Fitting a minibinder to uridine kinase

A surface that mixes prolines and tyrosines with charged side chains and exposed backbone poses a chemical problem: a binder must cover the nonpolar parts without stranding polar groups away from water. This site on uridine kinase from Erysipelotrichales was such a surface.

Target sequence: MFISTSFYFYTCEKSNCCRRIKMTIEQLITKLQEKDRFILAIDGMCGSGKSTLALELAHIFNAHVFCMDDFFLPQELRTLERYHMPGGNVHYERFLETVLKPLSEYKTIHYQPFDCTKMKLISDIQEIPYTPYNIIEGSYALRPELVPYYTDIIVLKITQQQQIERLTNRNPEKVSTFIEQWIPLENQYFEYYNIYETYPVITL

Starting minibinder, 80 residues: MRLRADLQYLENGDKLITIFLYDDEKGSKKLVAVILYSDGKPRVAFGEVPLSDKVREALEEFVKDILEGKFKDKVEVKEV

Computed backbone of the complex, before any changes:
């Protein structure tokens, strides 16, 4: 809940319309190669190719990859109120505290994925020593609480037709769940935060 | 066009400020900056899409004023 005291500041008649900044993978790699450290966020809807790109970049840079899919909500947080929150389907609080804050302090990560099949954290905690090149990939990675920790951000975009086709090919038994449940939640998040208009977009 | 800052306190005590640019003629909004206070230290992230020089300067001034504590515990909106 916000308490607002408002004033408005009117500017020129023509501000830039909300346009995507287009970037190629080659331009991204060139930019990252100039850095001795990065925390790259790769956001995008399901089916957009985030995991594949993250693994390719991890190979090039010897980077560690952290997946938002390892941070889904525990059962007790899965309320209707939480689902109505843009980006609420991910446990971004735990990701912030256990991954991004330690990375920002050059610390070892104590990594513990959430297993959605068993609805609990995996019991074995992975100790991941600090390295200078890190990639975060997953839908909801650009929740505002997380954004200030990233050095670089890209968003993958595909057409709805490509998305449905890829999801059908990869997980035919789950396509109805994607269409009815997960895609609408992702759309809500992307629309609310204007993800495609705010951050550089790569169209694969 | 108007800049609006929304203030939220996180469960861990961190303070999150999201800054949106509203175009009332088009009925649209765009997230243009985020400020997160963690352990009393602010982290600022600006959106990466181009803004006109006037809007960008207004946004930078708005962020500076927020960081200098000129709005305290009030959510502020700055017209652009």
């Amino acid at each position: 809940m916000f308490i607002s005291t408002s004033f408005y500041f009117y500017t020129c008649e023509k501000s830039n319309c909300c346009r995507r900044i287009k970037m190629t993978i080659e331009q991204l790699i060139t930019k990252l190669q100039e850095k001795d450290r990065f925390i790259l966020a790769i956001d995008g809807m399901c089916g957009s190719g985030k995991s594949t790109l993250a693994l390719e970049l991890a190979h090039i840079f010897n980077a560690h990859v952290f997946c938002m899919d390892d941070f889904f909500l525990p059962q007790e947080l899965r309320t209707l109120e939480r689902y109505h929150m843009p980006g609420g389907n991910v446990h971004y609080e735990r990701f912030l505290e256990t991954v991004l804050k330690p990375l920002s302090e050059y610390k070892t990560i104590h990594y513990q994925p959430f297993d959605c099949t068993k609805m609990k954290l995996i019991s074995d905690i992975q100790e991941i020593p600090y390295t200078p090149y890190n990639i975060i990939e997953g839908s909801y990675a650009l929740r505002p609480e997380l954004v200030p920790y990233y050095t670089d951000i890209i968003v993958l975009k595909i057409t709805q037709q490509q998305q449905i086709e890829r999801l059908t090919n990869r997980n035919p038994e789950k396509v109805s769940t994607f269409i009815e449940q997960w895609i609408p939640l992702e759309n809500q998040y992307f629309e609310y935060y204007n993800i495609y208009e705010t951050y550089p977009v790569i169209t694969l | 066009m108007r800049l609006r800052a929304d203030l939220q306190y996180l469960e861990n005590g961190d303070k999150l400020i999201t800054i949106f640019l509203y175009d009332d003629e088009k009925g649209s909004k765009k997230l243009v900056a985020v400020i997160l206070y963690s352990d009393g230290k602010p982290r600022v992230a600006f959106g990466e899409v181009p803004l006109s020089d006037k809007v960008r300067e207004a946004l930078e001034e708005f962020v500076k004023d927020i960081l200098e504590g000129k709005f305290k515990d009030k959510v502020e909106v700055k017209e652009v």

The binder laid its strands across the target's helical patch from Pro144 to Tyr149, with polar contacts to target Glu97, Lys101 and Ser104 and backbone hydrogen bonds to target Asn194 and Thr198. All structures and outcomes here were computed predictions, not laboratory measurements. Each mutant was compared with the parent, meaning the best design up to that point.

The first mutant was V49W+A58H+F62E. Binder Val49, in a loop, rested against target Thr198, while the helical Ala58 and Phe62 made no steady target contact. Predicted binding was far down against the parent. The mutant could not be placed reliably on the target. Tryptophan may have crowded the interface, or glutamate may have destabilized the binder's fold.

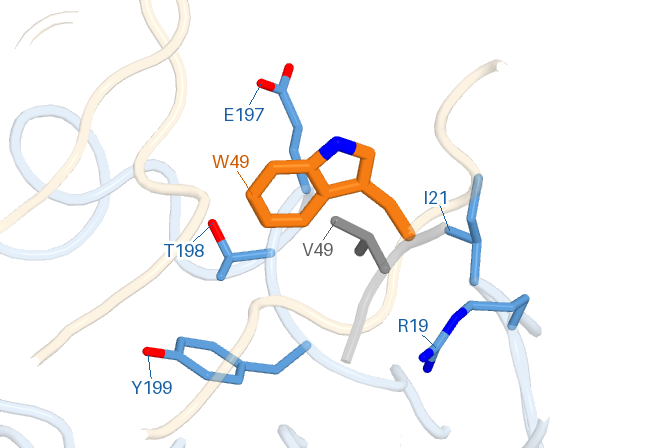
V49W near target Arg19, Ile21 and Thr198, with the old side chain gray, the new one orange and target residues blue. Each close-up shows one of several predicted models, with close polar atoms joined by dashes; the discussion ignores those that don't recur across predictions.

V77G removed a side chain in the binder's last strand that had no lasting target contact. The variant was modelled as no real gain and no real loss, and the parent stayed. Glycine made no contact either, and the easing of a like-charge approach between binder Asp39 and target Glu105 brought no evident benefit.

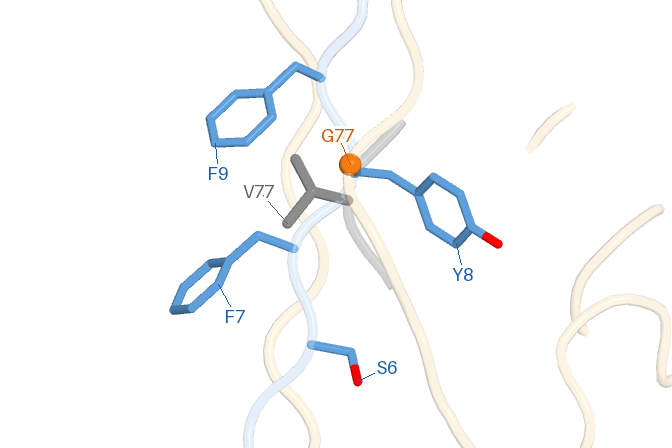
V77G with target Ser6, Phe7, Tyr8 and Phe9.

D6K+L7F+D14N changed three strand residues, of which only Asp14 engaged the target, forming a salt bridge with Lys101 close to Glu97. The predicted effect was to weaken binding greatly. No dependable complex emerged. Losing the salt bridge may have outweighed any relief from repulsion, although the other mutations could also have been responsible.

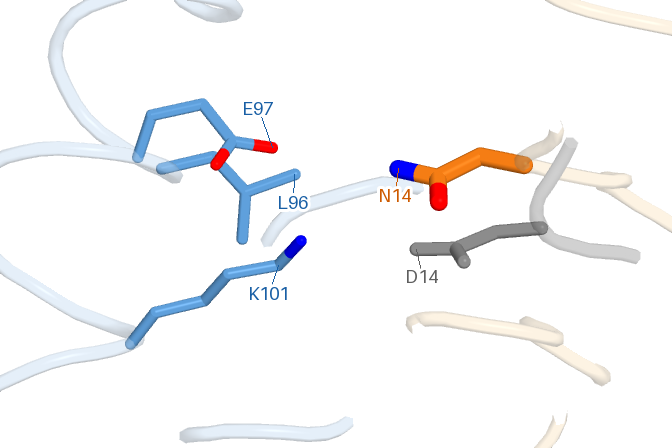
D14N with target Leu96, Glu97 and Lys101.

K29L+P50H+K54S altered a strand, a loop and a helix. The backbone of binder Lys29 hydrogen-bonded to target Asn194, Pro50 grazed target Ile21, and Lys54 had no steady partner. Computed binding was down against the parent. Leu29 only brushed Asn194, and His50 lightly met target Cys17, Cys18 and Arg19. The lost hydrogen bond was one possible cause.

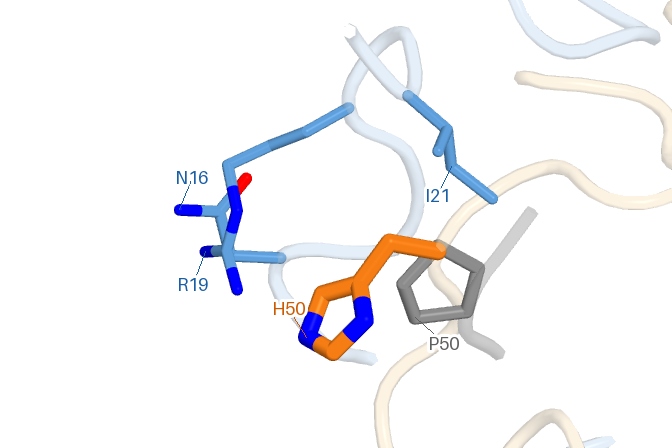
P50H with target Asn16, Arg19 and Ile21.

K30N replaced a third-strand lysine that skimmed target Asn194, Glu197 and Thr198. The variant was predicted to bind worse and was dropped. The binder shifted, and Asn30 no longer reached Thr198. A positive charge near Glu197 may have been useful even without a salt bridge.

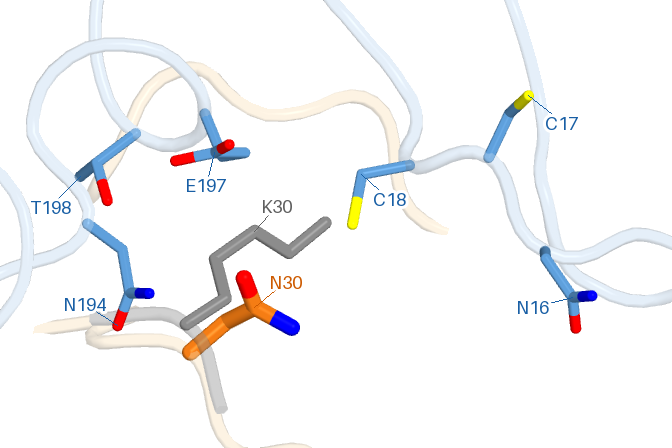
K30N with target Asn194, Glu197 and Thr198.

Of the strand residues changed in L7M+R43I+E79V, only Arg43 met the target, hydrogen-bonding to Ser104 and lying against Pro148 and Tyr149. The modelled effect was to weaken binding severely. No trustworthy arrangement was found. Loss of the arginine was the natural suspect, but this mutant did not isolate it.

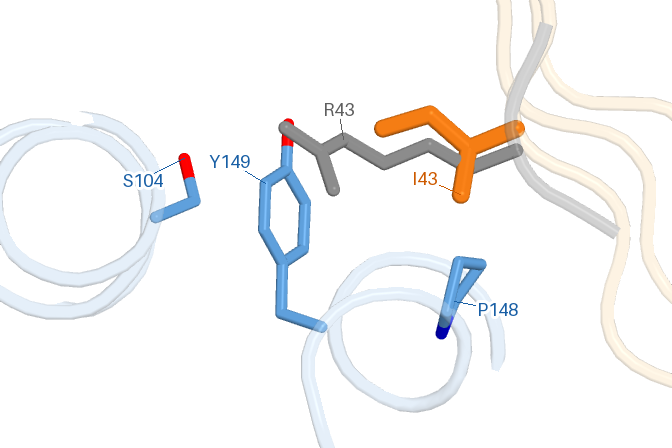
R43I with target Ser104, Pro148 and Tyr149.

E48A shortened a binder loop residue that touched target Pro200 and shared a backbone hydrogen bond with target Thr198. Predicted binding was up, and the mutant became the parent. The binder shifted, with Ala48 keeping the backbone bond and settling against target Ile21 and Tyr199. A methyl group probably suited these largely nonpolar neighbours better than a carboxylate, which is costly to remove from water.

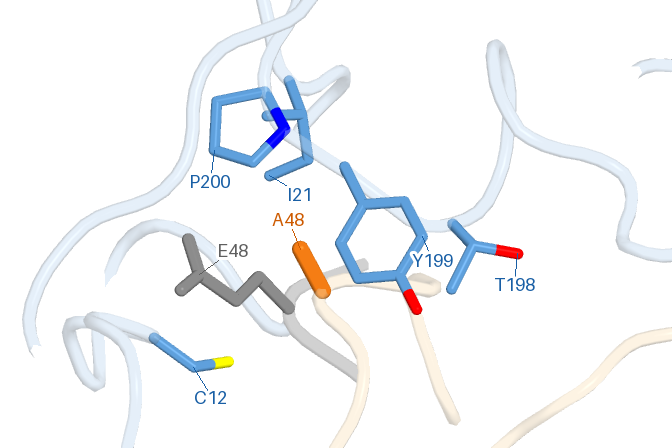
E48A with target Ile21, Thr198, Tyr199 and Pro200, the old binder superposed on the new pose.

L51V+L67Y replaced a loop leucine and a helix leucine, neither in steady contact with the target. The variant was dropped, as it was expected to bind worse. Tyr67 grazed target Met1, and binder Arg43 regained a hydrogen bond to target Ser104. These contacts did not explain the decline.

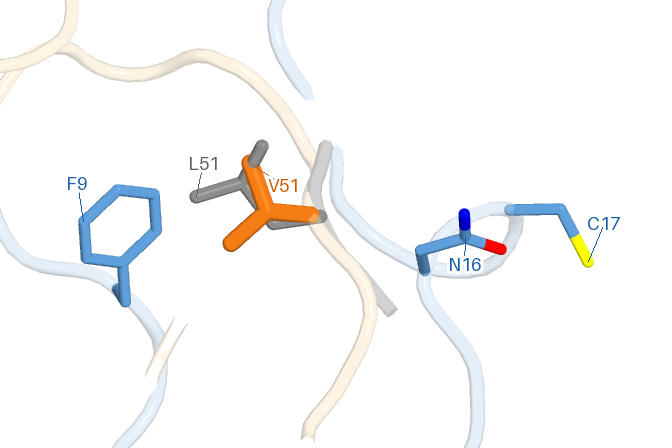
L51V with target Phe9, Asn16 and Cys17.

R43Q changed only the fourth-strand arginine, which in this parent lay against target Pro148 and Tyr149. Its computed effect was to weaken binding sharply. As with the mutant carrying isoleucine here, no reliable complex resulted. Arginine's length and flat, charged tip probably suited the proline and tyrosine rings in a way that neither shorter, neutral residue could.

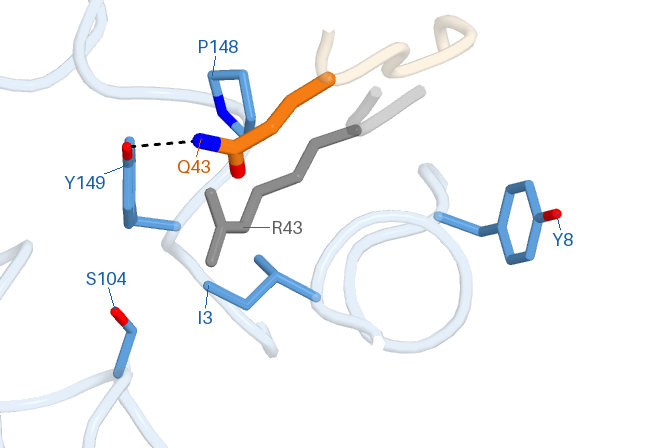
R43Q with target Ser104, Pro148 and Tyr149.

K29L, now alone, replaced a lysine that in this parent lightly touched target Tyr192 and Asn194. Predicted binding was far down. Yet the Leu29 backbone hydrogen-bonded to Asn194, and binder Phe46 gained contact with target Tyr8, so the contacts left the loss unexplained. Both mutants carrying this leucine suggested a preference for a long, positive side chain.

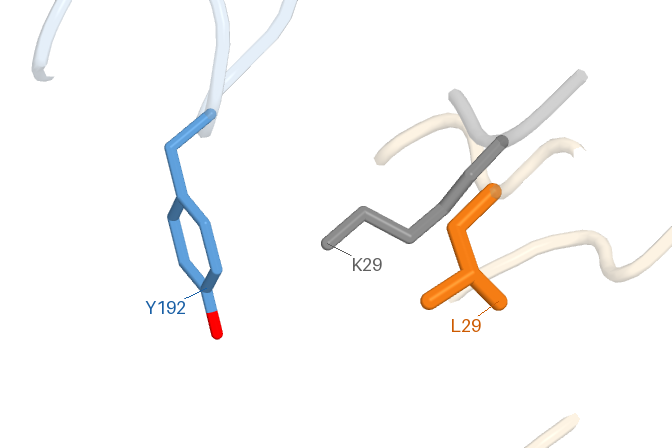
K29L with target Tyr192.

K29R exchanged the same lysine, loosely held beside target Tyr192 and Asn194, for arginine. The variant was predicted to bind better and was kept as the parent. Arg29 lay against Tyr192 and hydrogen-bonded to its backbone, while the backbones of binder Arg29 and Leu31 both bonded to Asn194. The guanidinium group preserved the charge and probably offered a broader surface and better-placed hydrogen-bond donors.

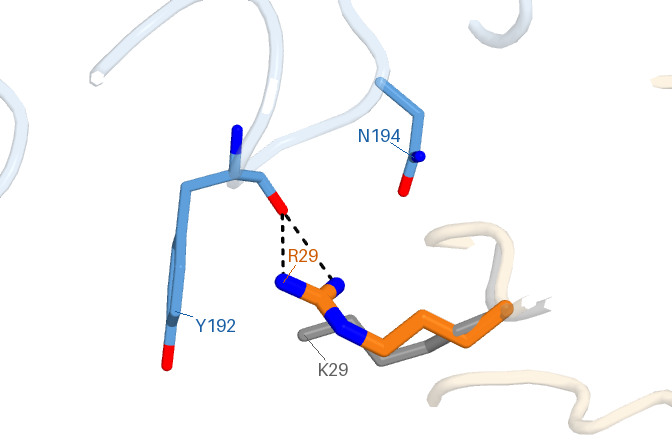
K29R with target Tyr192 and Asn194.

A45L enlarged a fourth-strand alanine that sat against target Pro148. The predicted effect was to weaken binding drastically. The binder found no convincing placement, probably because its strand lay too close to the target helix to admit leucine.

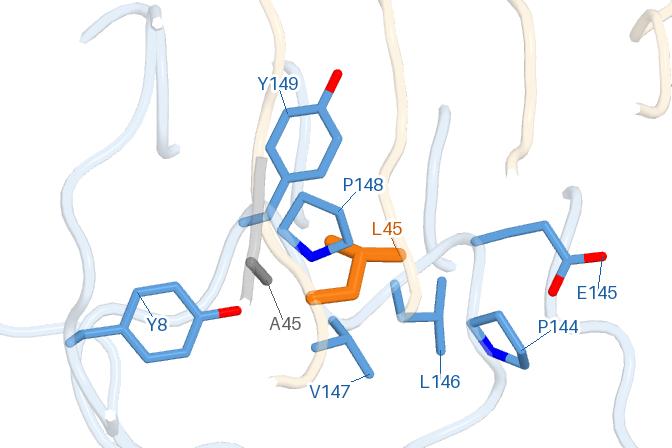
A45L with target Pro144 through Tyr149, the mutant superposed on the parent's pose.

L36F+K41A+V44L changed the third and fourth strands, where Leu36 touched target Tyr149, Val44 touched target Ile3, and Lys41 had no steady partner. Modelled binding was about flat, and the parent stayed. Phe36 additionally reached target Leu96 and Glu145, Leu44 added a backbone bond with target Ser4, and binder Arg43 bonded to target Ser104. Binder Val49, however, lost contact with target Thr198, so gains and losses may have cancelled.

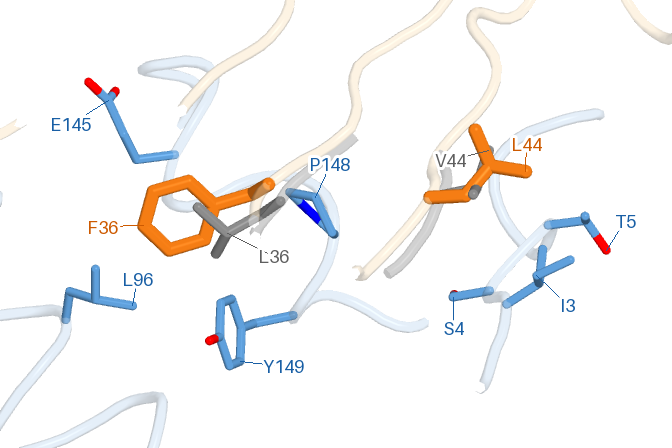
L36F and V44L with target Ile3, Ser4, Leu96, Glu145 and Tyr149.

P42Q+V44N+E60L replaced two fourth-strand residues and one in the helix. The Pro42 backbone hydrogen-bonded to target Ser4, Val44 rested on target Ile3, and Glu60 brushed target Tyr10. The variant was predicted to bind far worse and was dropped. Its position on the target was uncertain. A more polar strand may have fitted the target's N-terminal segment poorly, but no single mutation could be blamed.

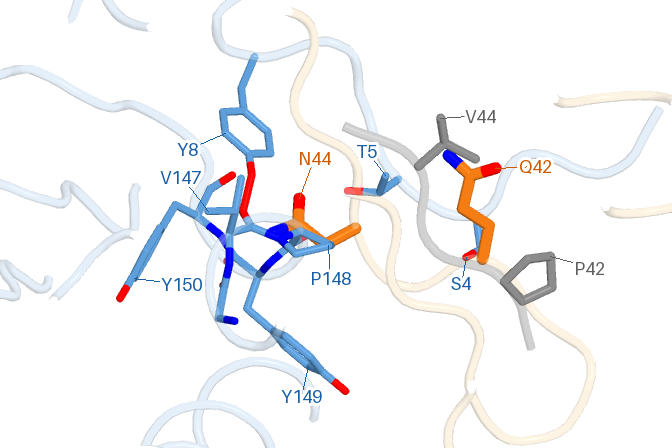
V44N and P42Q with target Ser4, Thr5, Tyr8 and Pro148, the mutant superposed on the parent's pose.

V34L+L36V swapped two third-strand side chains. Val34 touched target Pro144 and Pro148, and Leu36 touched target Tyr149. The computed effect was to strengthen binding, and this mutant became the parent. Leu34 met target Pro144 and Val147, while Val36 met Glu145 and Pro148. Binder Leu31 and Lys41 gained packing against target Thr198 and Ile3, respectively, and binder Thr18 left Pro144. Redistributing the same nonpolar bulk probably improved the fit.

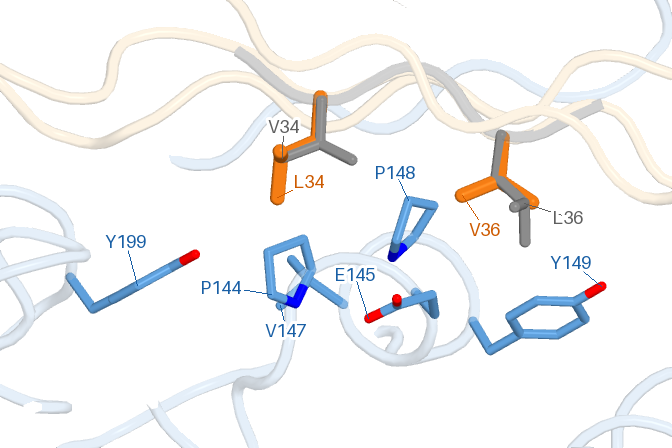
L36V and V34L with target Pro144, Glu145, Val147, Pro148 and Tyr149.

L34H+A48M+R56K altered three contacting residues. Leu34 lay against target Pro144 and Val147, Ala48 against target Phe9, Ile21 and Tyr199 while bonding to Thr198, and the helical Arg56 against target Tyr10. Predicted binding was far down against the parent. No credible complex was obtained. A polar histidine on the nonpolar patch and a bulky methionine in the loop were both plausible causes.

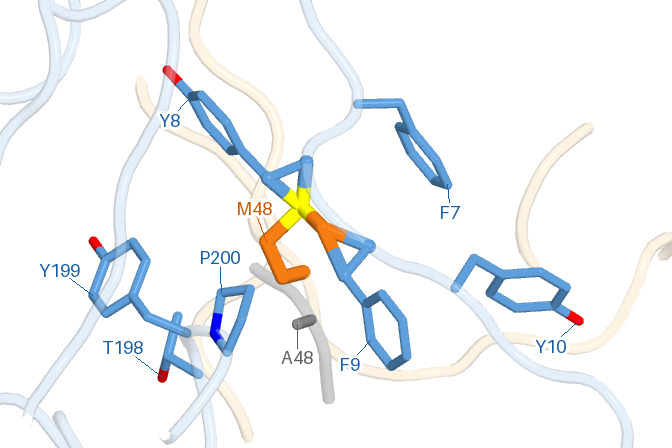
A48M with target Phe9, Thr198, Tyr199 and Pro200.

L34V+Y37F+P42A restored valine where Leu34 touched target Pro144 and Val147, and replaced two other strand residues: Tyr37, without steady contact, and Pro42, now against target Phe2. The variant was expected to bind better and was kept as the parent. Val34 met target Pro144 and Pro148, Phe37 made no steady contact, and Ala42 skimmed target Met1 through Ile3. Binder Thr18 returned to Pro144, but packing against target Thr198, Ile3 and Tyr199 diminished, and binder Asp39 again approached target Glu105. These mixed changes did not explain the gain or single out a mutation.

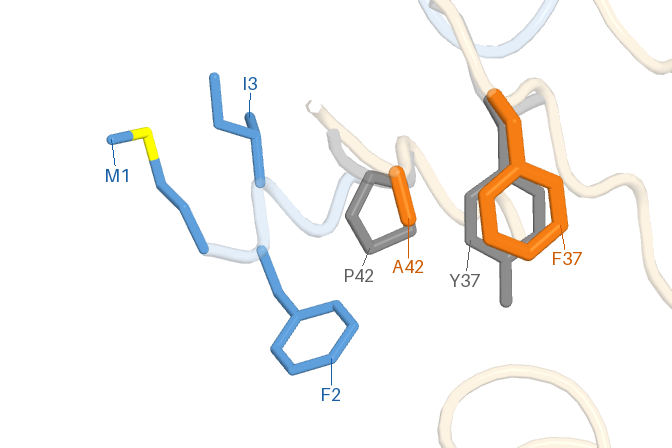
P42A and Y37F with target Met1, Phe2 and Ile3.

K30N was made again in this parent, where Lys30 lightly touched target Asn194 and Glu197. Its predicted effect was to weaken binding. Asn30 kept those faint contacts, but binder Ala48 parted from target Ile21. A decline in two backgrounds supported a role for lysine's charge or reach.

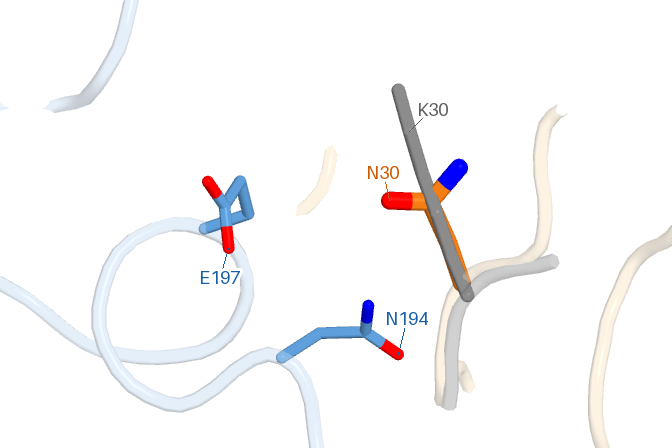
K30N with target Asn194 and Glu197.

The best design overall carried K29R+L36V+Y37F+P42A+E48A. It had a confidently modelled interface and was predicted to bind far better than the starting design.

Final sequence: MRLRADLQYLENGDKLITIFLYDDEKGSRKLVAVIVFSDGKARVAFGAVPLSDKVREALEEFVKDILEGKFKDKVEVKEV

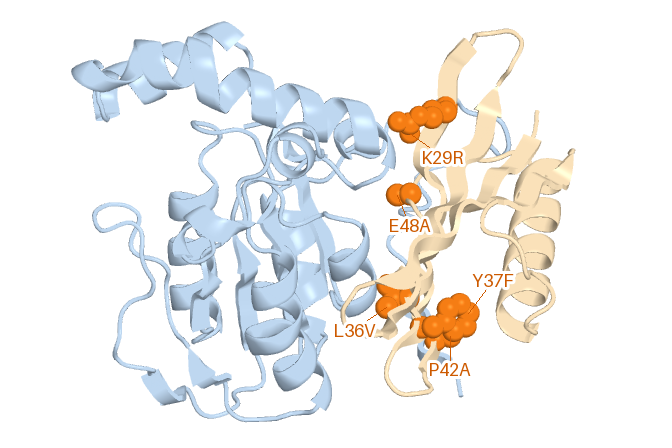
The final complex, with the target pale blue, the binder pale orange and side chains that differ from the start as orange spheres.

The predictions favored a binder that covered the target's Pro144 to Tyr149 patch with closely fitted nonpolar side chains: Leu10, Leu16, Val34, Val36 and the small Ala45. They favored arginine at binder position 43, which in the final design lay against target Pro148 and hydrogen-bonded to Tyr149, along with arginine at 29 beside target Tyr192 and lysine at 30. Alanine suited binder position 48, next to target Ile21. Around these contacts, the backbones of binder residues 29, 31 and 48 held the target's Asn194 and Thr198 region, while binder Asn12 paired with target Glu97, and binder Asp14 and Ser38 with target Lys101.

The predictions disfavored leucine at binder position 45 and shorter, neutral replacements at 29, 30 and 43. Polar residues at 34 and 44, bulky ones at 48 and 49, and loss of the Asp14 charge also looked unwise, although these were tested only alongside other mutations. Additional contacts alone were no guarantee of better predicted binding.